# Nanobody substitutions at the surface of a dioxygenase ferredoxin

Target sequence: MNLKFHPVADKSELSNNDQLHVSLDEEEILICRENEDYYAISYYCSHATLALEGGYIYNSKIICPYHGAEFCLKTGQALTAPANEEIKKYPLSIEGTTISIGVEQV

Starting nanobody sequence: QVQLVESGGGSVQAGGSLRLSCVASGDTSSILMTGWFRQAPGKEREGVAALLWAEGIAYYADSVKGRFTVSLDNAKNTVYLQMNSLKPEDTALYYCAAWVAEPDDDDELVVQIYWGQGTQVTVSA

Backbone model:
């Protein structure tokens, strides 16, 4: 099983607490920044088929704005109801200012 | 669309209190959540507190827990940030933001974030 990393964005495209939606090989990915930490997670909330984009980021968590479901940005773990399933995380690397996302080859 | 207007900023001595207000107008029935952010000189903007409107659940940054309280007056579409025990480190430009559910061009529901212009809080030692 092999990951392929794709350059998808520059760090300058994200201010603190910003998010960026990326579509890559039929994966819908949300890049989240908290301070100098960057995370790549599923674009969709596991509680519902609604987008996580725009969710509030604090304490390494993202809060779904629709019903307050919380997910850990570091692990993808569902932290509060109504969420009860993890969200997918994607490997992320930064070389210089370039953000790249690892996606499994199909 | 939603418009946000902040007020209540000002200067205060350390240990004092201020209450910020954020009045929402426009299509306010579609607001899911409001939040307060701040930006101190030379620093990037950071989240301070947020309030989920339907559930009434509040979220706080660790640096303000126990000192700041967010609340909503539904009748006035106004969100408040009560700031107690203020410290010089709380000096910043404070912004209100609203997360609004709106259909996009394809009728898919998306969240748009609307921002106020900010209100200055200055805490002297």
């Amino acid at each position: 099983m092999n990951l392929k990393f794709h350059p998808v964005a520059d760090k300058s495209e994200l201010s603190n607490n910003d998010q960026l939606h990326v579509s890559l090989d039929e994966e819908e990915i949300l890049i989240c920044r908290e301070n100098e930490d960057y995370y790549a997670i599923s674009y969709y909330c596991s509680h519902a088929t609604l987008a996580l984009e725009g969710g509030y980021i604090y304490n390494s968590k993202i809060i779904c704005p629709y019903h307050g479901a919380e997910f850990c940005l570091k692990t993808g773990q569902a932290l509060t109801a109504p969420a009860n399933e993890e969200i997918k995380k994607y490997p992320l690397s930064i070389e210089g200012t370039t953000i790249s996302i690892g996606v499994e080859q199909v | 669309q939603v418009q946000l207007v902040e007020s209540g900023g000002g200067s205060v001595q350390a240990g004092g209190s201020l209450r910020l207000s954020c009045v929402a107008s426009g299509d306010t029935s579609s607001i899911l959540m409001t939040g307060w952010f701040r930006q101190a000189p030379g620093k990037e903007r950071e989240g301070v507190a947020a309030l989920l409107w339907a559930e009434g659940i509040a979220y706080y940054a660790d640096s303000v827990k126990g000192r700041f309280t967010v609340s909503l007056d539904n009748a006035k579409n106004t969100v408040y940030l009560q700031m107690n025990s203020l410290k010089p480190e709380d000096t910043a430009l404070y912004y209100c933001a609203a997360w609004v559910a709106e259909p996009d061009d394809d009728d898919e529901l998306v969240v748009q974030i609307y921002w106020g212009q900010g209100t200055q809080v200055t805490v002297s030692a």

The target is the ferredoxin subunit of a bifunctional 3-phenylpropionate/cinnamic acid dioxygenase from a Gammaproteobacteria bacterium. The site combines strand residues, including Arg33, Tyr56, Tyr58, Ile63, Gly68 and Glu70, with loop residues such as Asn35, Gly54, Asn59, Pro65 and Tyr66.

The binder is a 125-residue nanobody, numbered sequentially rather than by an antibody scheme. All structures and effects on binding described here come from computation, not from experiment. Each trial is compared with the baseline, the best design so far. The first baseline is the starting nanobody, which has no reliable placement on the target.

## Trial 1: Tyr59→Phe + Leu109→Ser

Computed binding goes down with Tyr59→Phe + Leu109→Ser. The pair removes a hydroxyl from CDR2 and a hydrophobic side chain from CDR3, but neither design docks clearly enough for contacts to explain the loss.

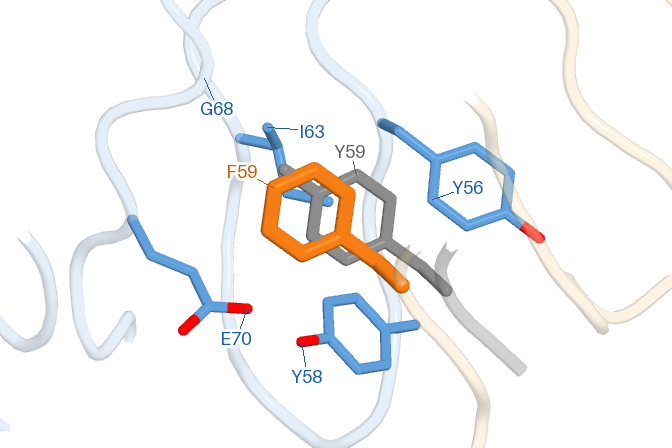
Tyr59→Phe, with the old side chain in gray, the new one in orange, and target Tyr56, Tyr58, Ile63, Gly68 and Glu70 in blue. Only one of the repeated predictions is pictured each time, with dashes for its possible hydrogen bonds; some don't hold up in repeat predictions, and the text doesn't count them.

## Trial 2: Leu32→Asn + Met33→Leu

Leu32→Asn + Met33→Leu gives a poorer predicted binder. CDR1 becomes more polar at position 32 and stays hydrophobic at 33. The placement remains uncertain, and the two effects cannot be separated.

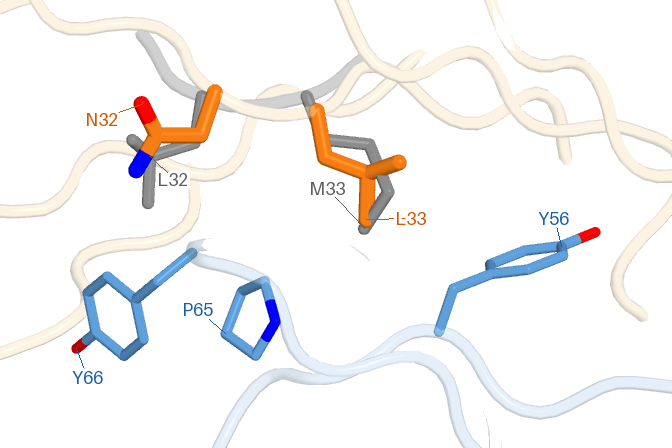
Leu32→Asn + Met33→Leu beside target Tyr56, Pro65 and Tyr66.

## Trial 3: Leu109→Glu + Ile113→Thr

With Leu109→Glu + Ile113→Thr, the modelled interaction gets weaker. Both substitutions make CDR3 more polar, which may cost useful hydrophobic surface, although there is no dependable pose to check this against.

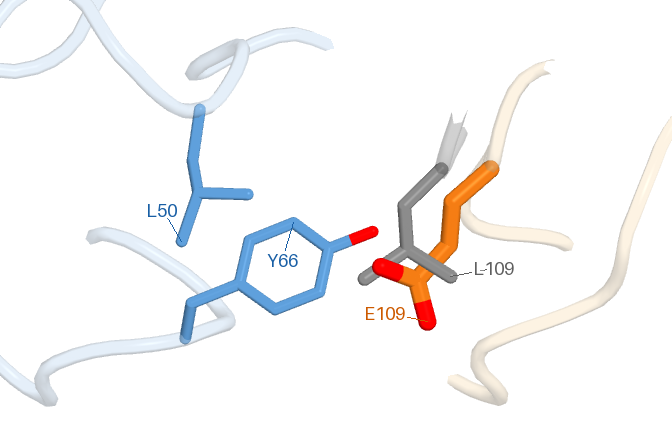
Leu109→Glu with target Leu50 and Tyr66.

## Trial 4: Leu52→Tyr + Val110→Tyr

Leu52→Tyr + Val110→Tyr lowers computed binding. Larger aromatic side chains in CDR2 and CDR3 leave the binding mode unresolved, so the cause is unclear.

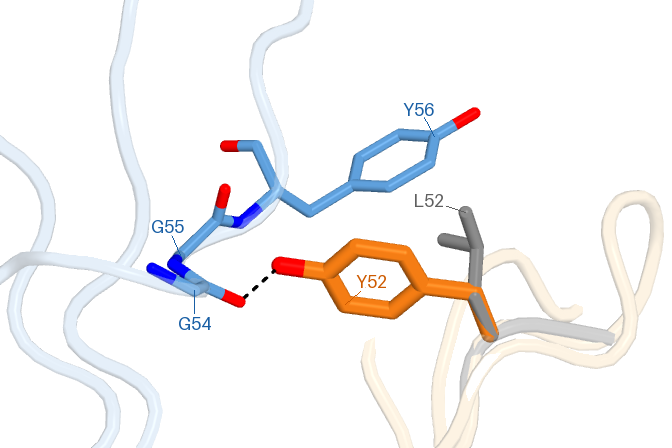
Leu52→Tyr near target Gly54, Gly55 and Tyr56, with the old binder laid onto the new pose.

## Trial 5: Leu32→Trp + Ala101→Tyr

The Leu32→Trp + Ala101→Tyr variant is a poorer predicted binder. Adding rings to CDR1 and CDR3 yields no trustworthy contacts to interpret.

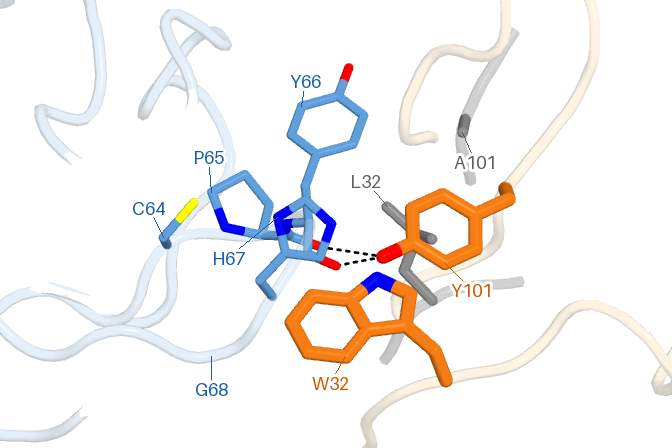
Leu32→Trp + Ala101→Tyr beside the target segment from Cys64 to Gly68.

## Trial 6: Met33→Val + Ala50→Val + Tyr59→Leu

Met33→Val + Ala50→Val + Tyr59→Leu weakens the modelled interaction. These branched aliphatic side chains bring no defined pose, and the starting sequence remains the baseline.

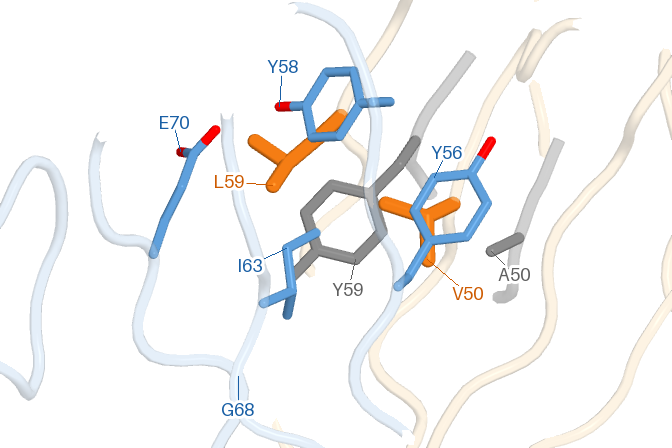
Ala50→Val + Tyr59→Leu with target Tyr56, Tyr58, Ile63, Gly68 and Glu70.

## Trial 7: Met33→Leu + Trp99→Tyr + Glu108→Arg

With Met33→Leu + Trp99→Tyr + Glu108→Arg, computed binding goes up sharply, and the variant becomes the baseline. The nanobody now adopts a defined pose. Its Leu33 lies against target Tyr56 and Pro65, and its Tyr99 against target Gly54 and Tyr56, while Arg108 makes no lasting contact.

A ring smaller than tryptophan may fit better beside target Tyr56, with leucine covering the adjacent nonpolar surface. No substitution is isolated, however, and the charge reversal at 108 could contribute indirectly.

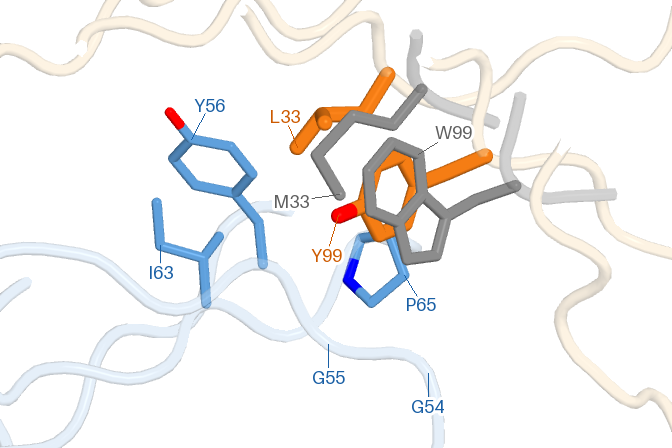
Met33→Leu + Trp99→Tyr with target Gly54, Gly55, Tyr56, Ile63 and Pro65.

## Trial 8: Ala101→Val + Val111→Ala

Ala101→Val + Val111→Ala makes a much poorer predicted binder. In the baseline, Val111 rests on target Gly54, Pro65 and Tyr66, whereas Ala101 only grazes that tyrosine. The variant loses its defined pose, plausibly because alanine at 111 is too short to cover the patch, though crowding at 101 is also possible.

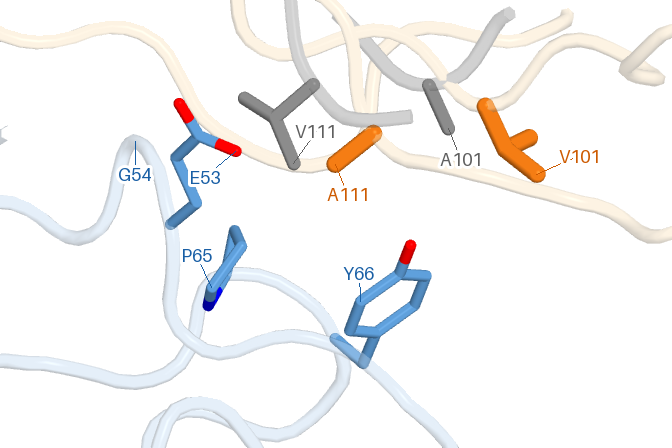
Ala101→Val + Val111→Ala near target Glu53, Gly54, Pro65 and Tyr66.

## Trial 9: Pro103→Leu + Val111→Ile

The modelled interaction gets stronger with Pro103→Leu + Val111→Ile, and both are carried forward. Ile111 meets target Gly54, Pro65 and Tyr66, as valine does, and binder Tyr99 now also reaches target Pro65. The extra carbon may fill this space more snugly. Position 103 has no persistent contact before or after, but removing proline could let CDR3 settle differently.

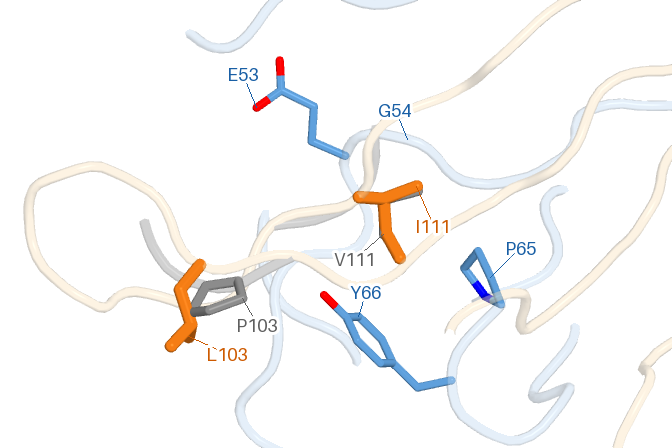
Pro103→Leu + Val111→Ile with target Glu53, Gly54, Pro65 and Tyr66.

## Trial 10: Leu32→Lys + Tyr59→Asn + Ile111→Val

Computed binding falls steeply with Leu32→Lys + Tyr59→Asn + Ile111→Val. Baseline Leu32 sits on target Pro65 and Tyr66. Binder Tyr59 lies against target Tyr58, Ile63 and Glu70 and hydrogen-bonds to the backbone of target Gly68.

The variant cannot be placed reliably. Since Val111 supports a pose in trial 7, the charge at 32 or the lost ring at 59 is the likelier cause.

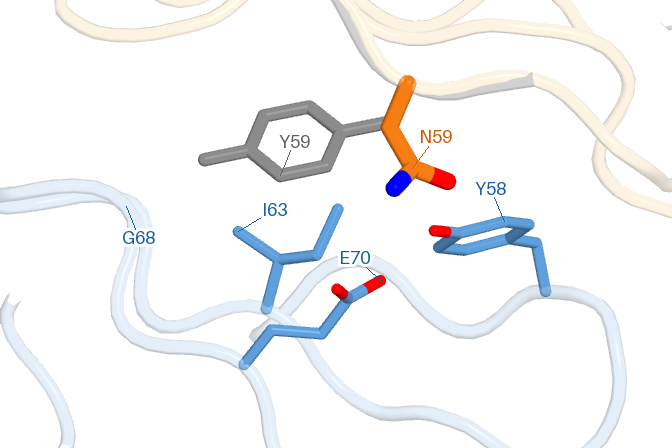
Tyr59→Asn near target Tyr58, Ile63, Gly68 and Glu70, with the variant laid onto the earlier pose.

## Trial 11: Leu33→Met + Thr34→Ser

Leu33→Met + Thr34→Ser yields a poorer predicted binder. Methionine keeps leucine's contacts with target Tyr56 and Pro65, and neither residue at 34 engages the target consistently. Elsewhere, binder Glu44 loses its packing against target Asn35. This suggests a subtle shift in fit, which either substitution could cause.

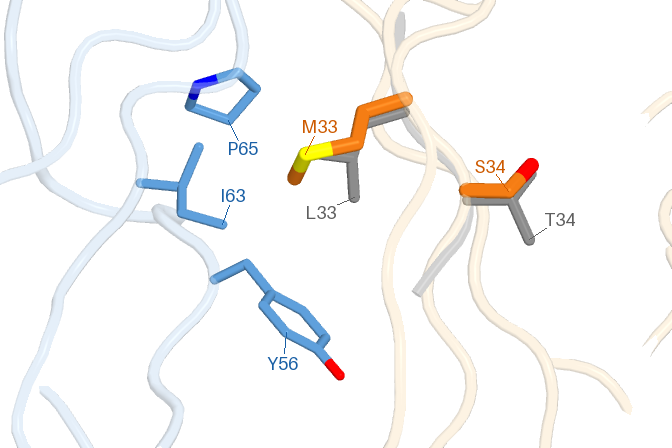
Leu33→Met + Thr34→Ser with target Tyr56, Ile63 and Pro65.

## Trial 12: Ala50→Phe + Leu109→Ile + Ile113→Glu

After Ala50→Phe + Leu109→Ile + Ile113→Glu, the modelled interaction is far weaker. In the baseline, Ala50 contacts target Tyr56, Leu109 contacts target Tyr66, and Ile113 brushes target Gly54. The variant has no convincing pose. Phenylalanine may crowd target Tyr56, but the altered branching at 109 and the charge at 113 could also matter.

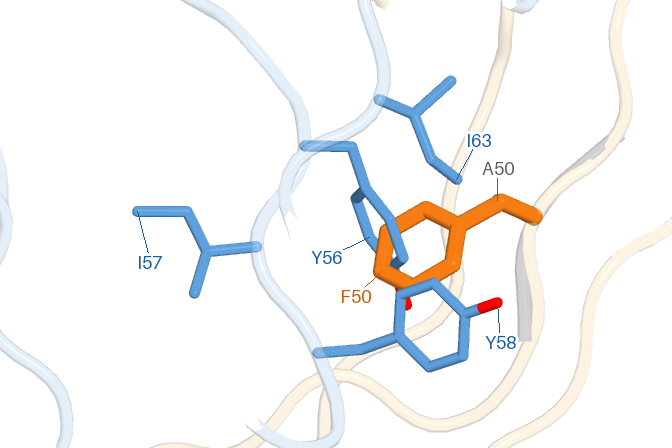
Ala50→Phe near target Tyr56, Ile57, Tyr58 and Ile63, with the variant superimposed on the earlier pose.

## Trial 13: Leu52→Phe + Tyr99→Asp

Leu52→Phe + Tyr99→Asp sends computed binding far down. Baseline Leu52 touches target Pro65 and Gly68, and baseline Tyr99 covers target Gly54, Tyr56 and Pro65. The variant's placement is uncertain. Aspartate would put a charge on a largely nonpolar patch, and phenylalanine may be too bulky at 52.

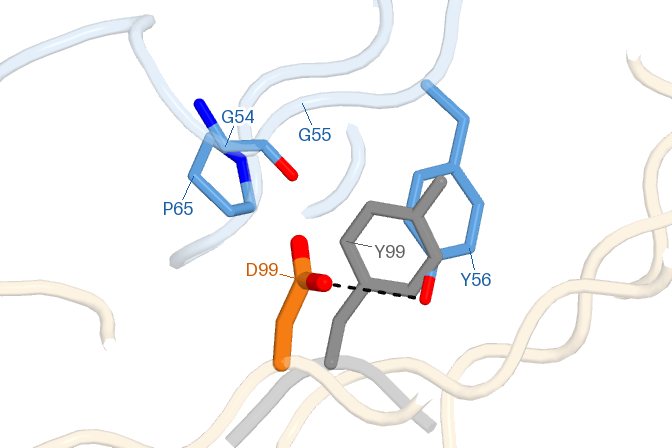
Tyr99→Asp with target Gly54, Gly55, Tyr56 and Pro65.

## Trial 14: Tyr99→His + Arg108→Leu

Tyr99→His + Arg108→Leu gives a better predicted binder, which becomes the baseline. His99 keeps a ring against target Tyr56 and Pro65 and adds a hydrogen bond to the backbone of target Gly54. Binder Ile113 now also settles against that glycine.

The compact imidazole appears to suit a spot where nonpolar surface adjoins accessible backbone. Neither residue at 108 holds a contact, but an indirect contribution is not excluded.

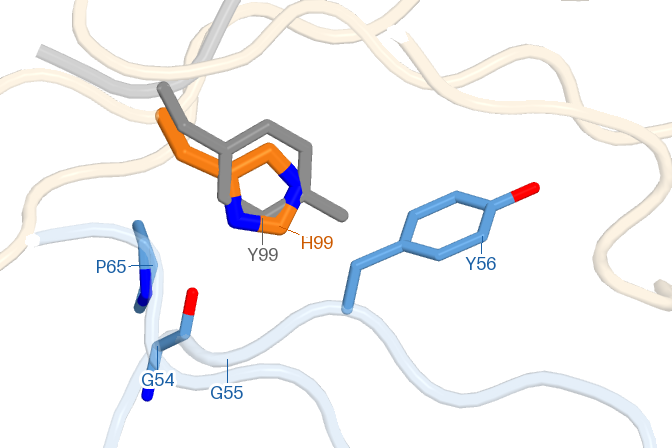
Tyr99→His with target Gly54, Gly55, Tyr56 and Pro65.

## Trial 15: Gly35→Arg + Tyr59→Asp

The modelled interaction gets much weaker with Gly35→Arg + Tyr59→Asp, and the defined pose disappears. Baseline Gly35 just reaches target Tyr56, so arginine may find little room there. Aspartate at 59 gives up the ring's packing and may repel target Glu70.

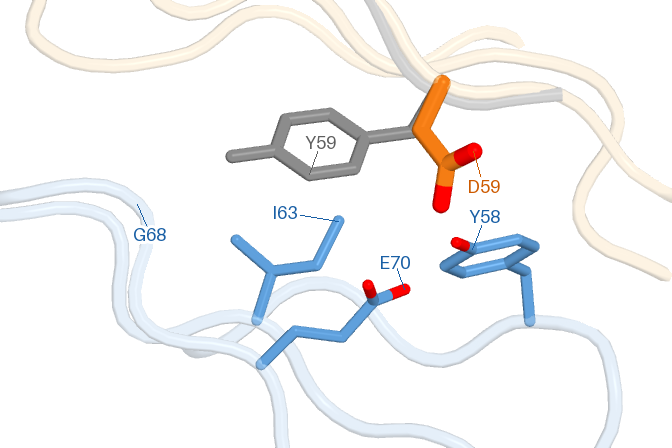
Tyr59→Asp near target Tyr58, Ile63, Gly68 and Glu70, with the variant overlaid on the earlier pose.

## Trial 16: Tyr59→Leu + Leu109→Asn + Ile113→Ala

Tyr59→Leu + Leu109→Asn + Ile113→Ala produces a far poorer predicted binder, with no reliable pose. Leucine cannot supply tyrosine's hydrogen bond to target Gly68, asparagine replaces a hydrophobic partner of target Tyr66, and alanine may fall short of target Gly54. Any of these could contribute.

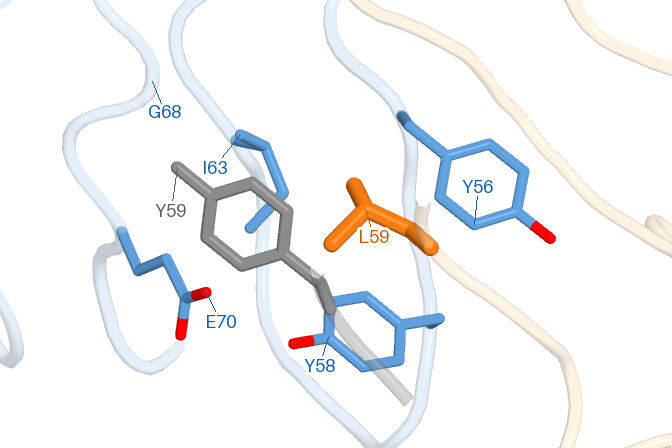
Tyr59→Leu with target Tyr56, Tyr58, Ile63, Gly68 and Glu70.

## Final design

The best design comes from trial 14: QVQLVESGGGSVQAGGSLRLSCVASGDTSSILLTGWFRQAPGKEREGVAALLWAEGIAYYADSVKGRFTVSLDNAKNTVYLQMNSLKPEDTALYYCAAHVAELDDDDLLVIQIYWGQGTQVTVSA

Relative to the start, it carries Met33→Leu + Trp99→His + Pro103→Leu + Glu108→Leu + Val111→Ile. Its computed binding is far stronger, although the interface is predicted with only moderate confidence.

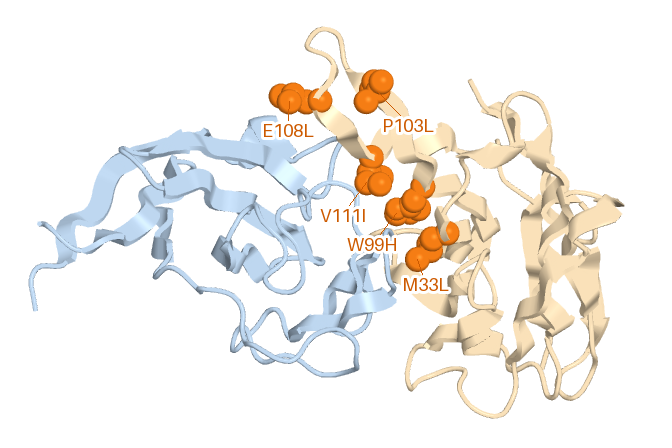
The final complex, with the target in pale blue, the binder in pale orange, and side chains that differ from the start as orange spheres.

## What the target wants from a binder

The predictions favor close, mostly hydrophobic packing around target Tyr56, Pro65 and Tyr66. Binder leucines at 32, 33, 52 and 109 cover this surface, and isoleucines at 111 and 113 extend the cover to target Gly54. Two binder rings combine packing with hydrogen bonds to the target backbone: His99, which bonds to Gly54, and Tyr59, which bonds to Gly68.

The framework also contributes. Binder Trp36, Val48 and Ala49 form backbone hydrogen bonds to target Tyr56, and binder Phe37 rests against it. Binder Glu44 forms a salt bridge with target Arg33, and binder Asp62 makes a backbone hydrogen bond to target Asn59.

The predictions disfavor bulk at binder positions 35, 50 and 52, polar or charged replacements at 32, 109 and 113, aspartate at 99, alanine at 111, and loss of Tyr59. Because every trial combines substitutions, these preferences are inferences rather than isolated effects.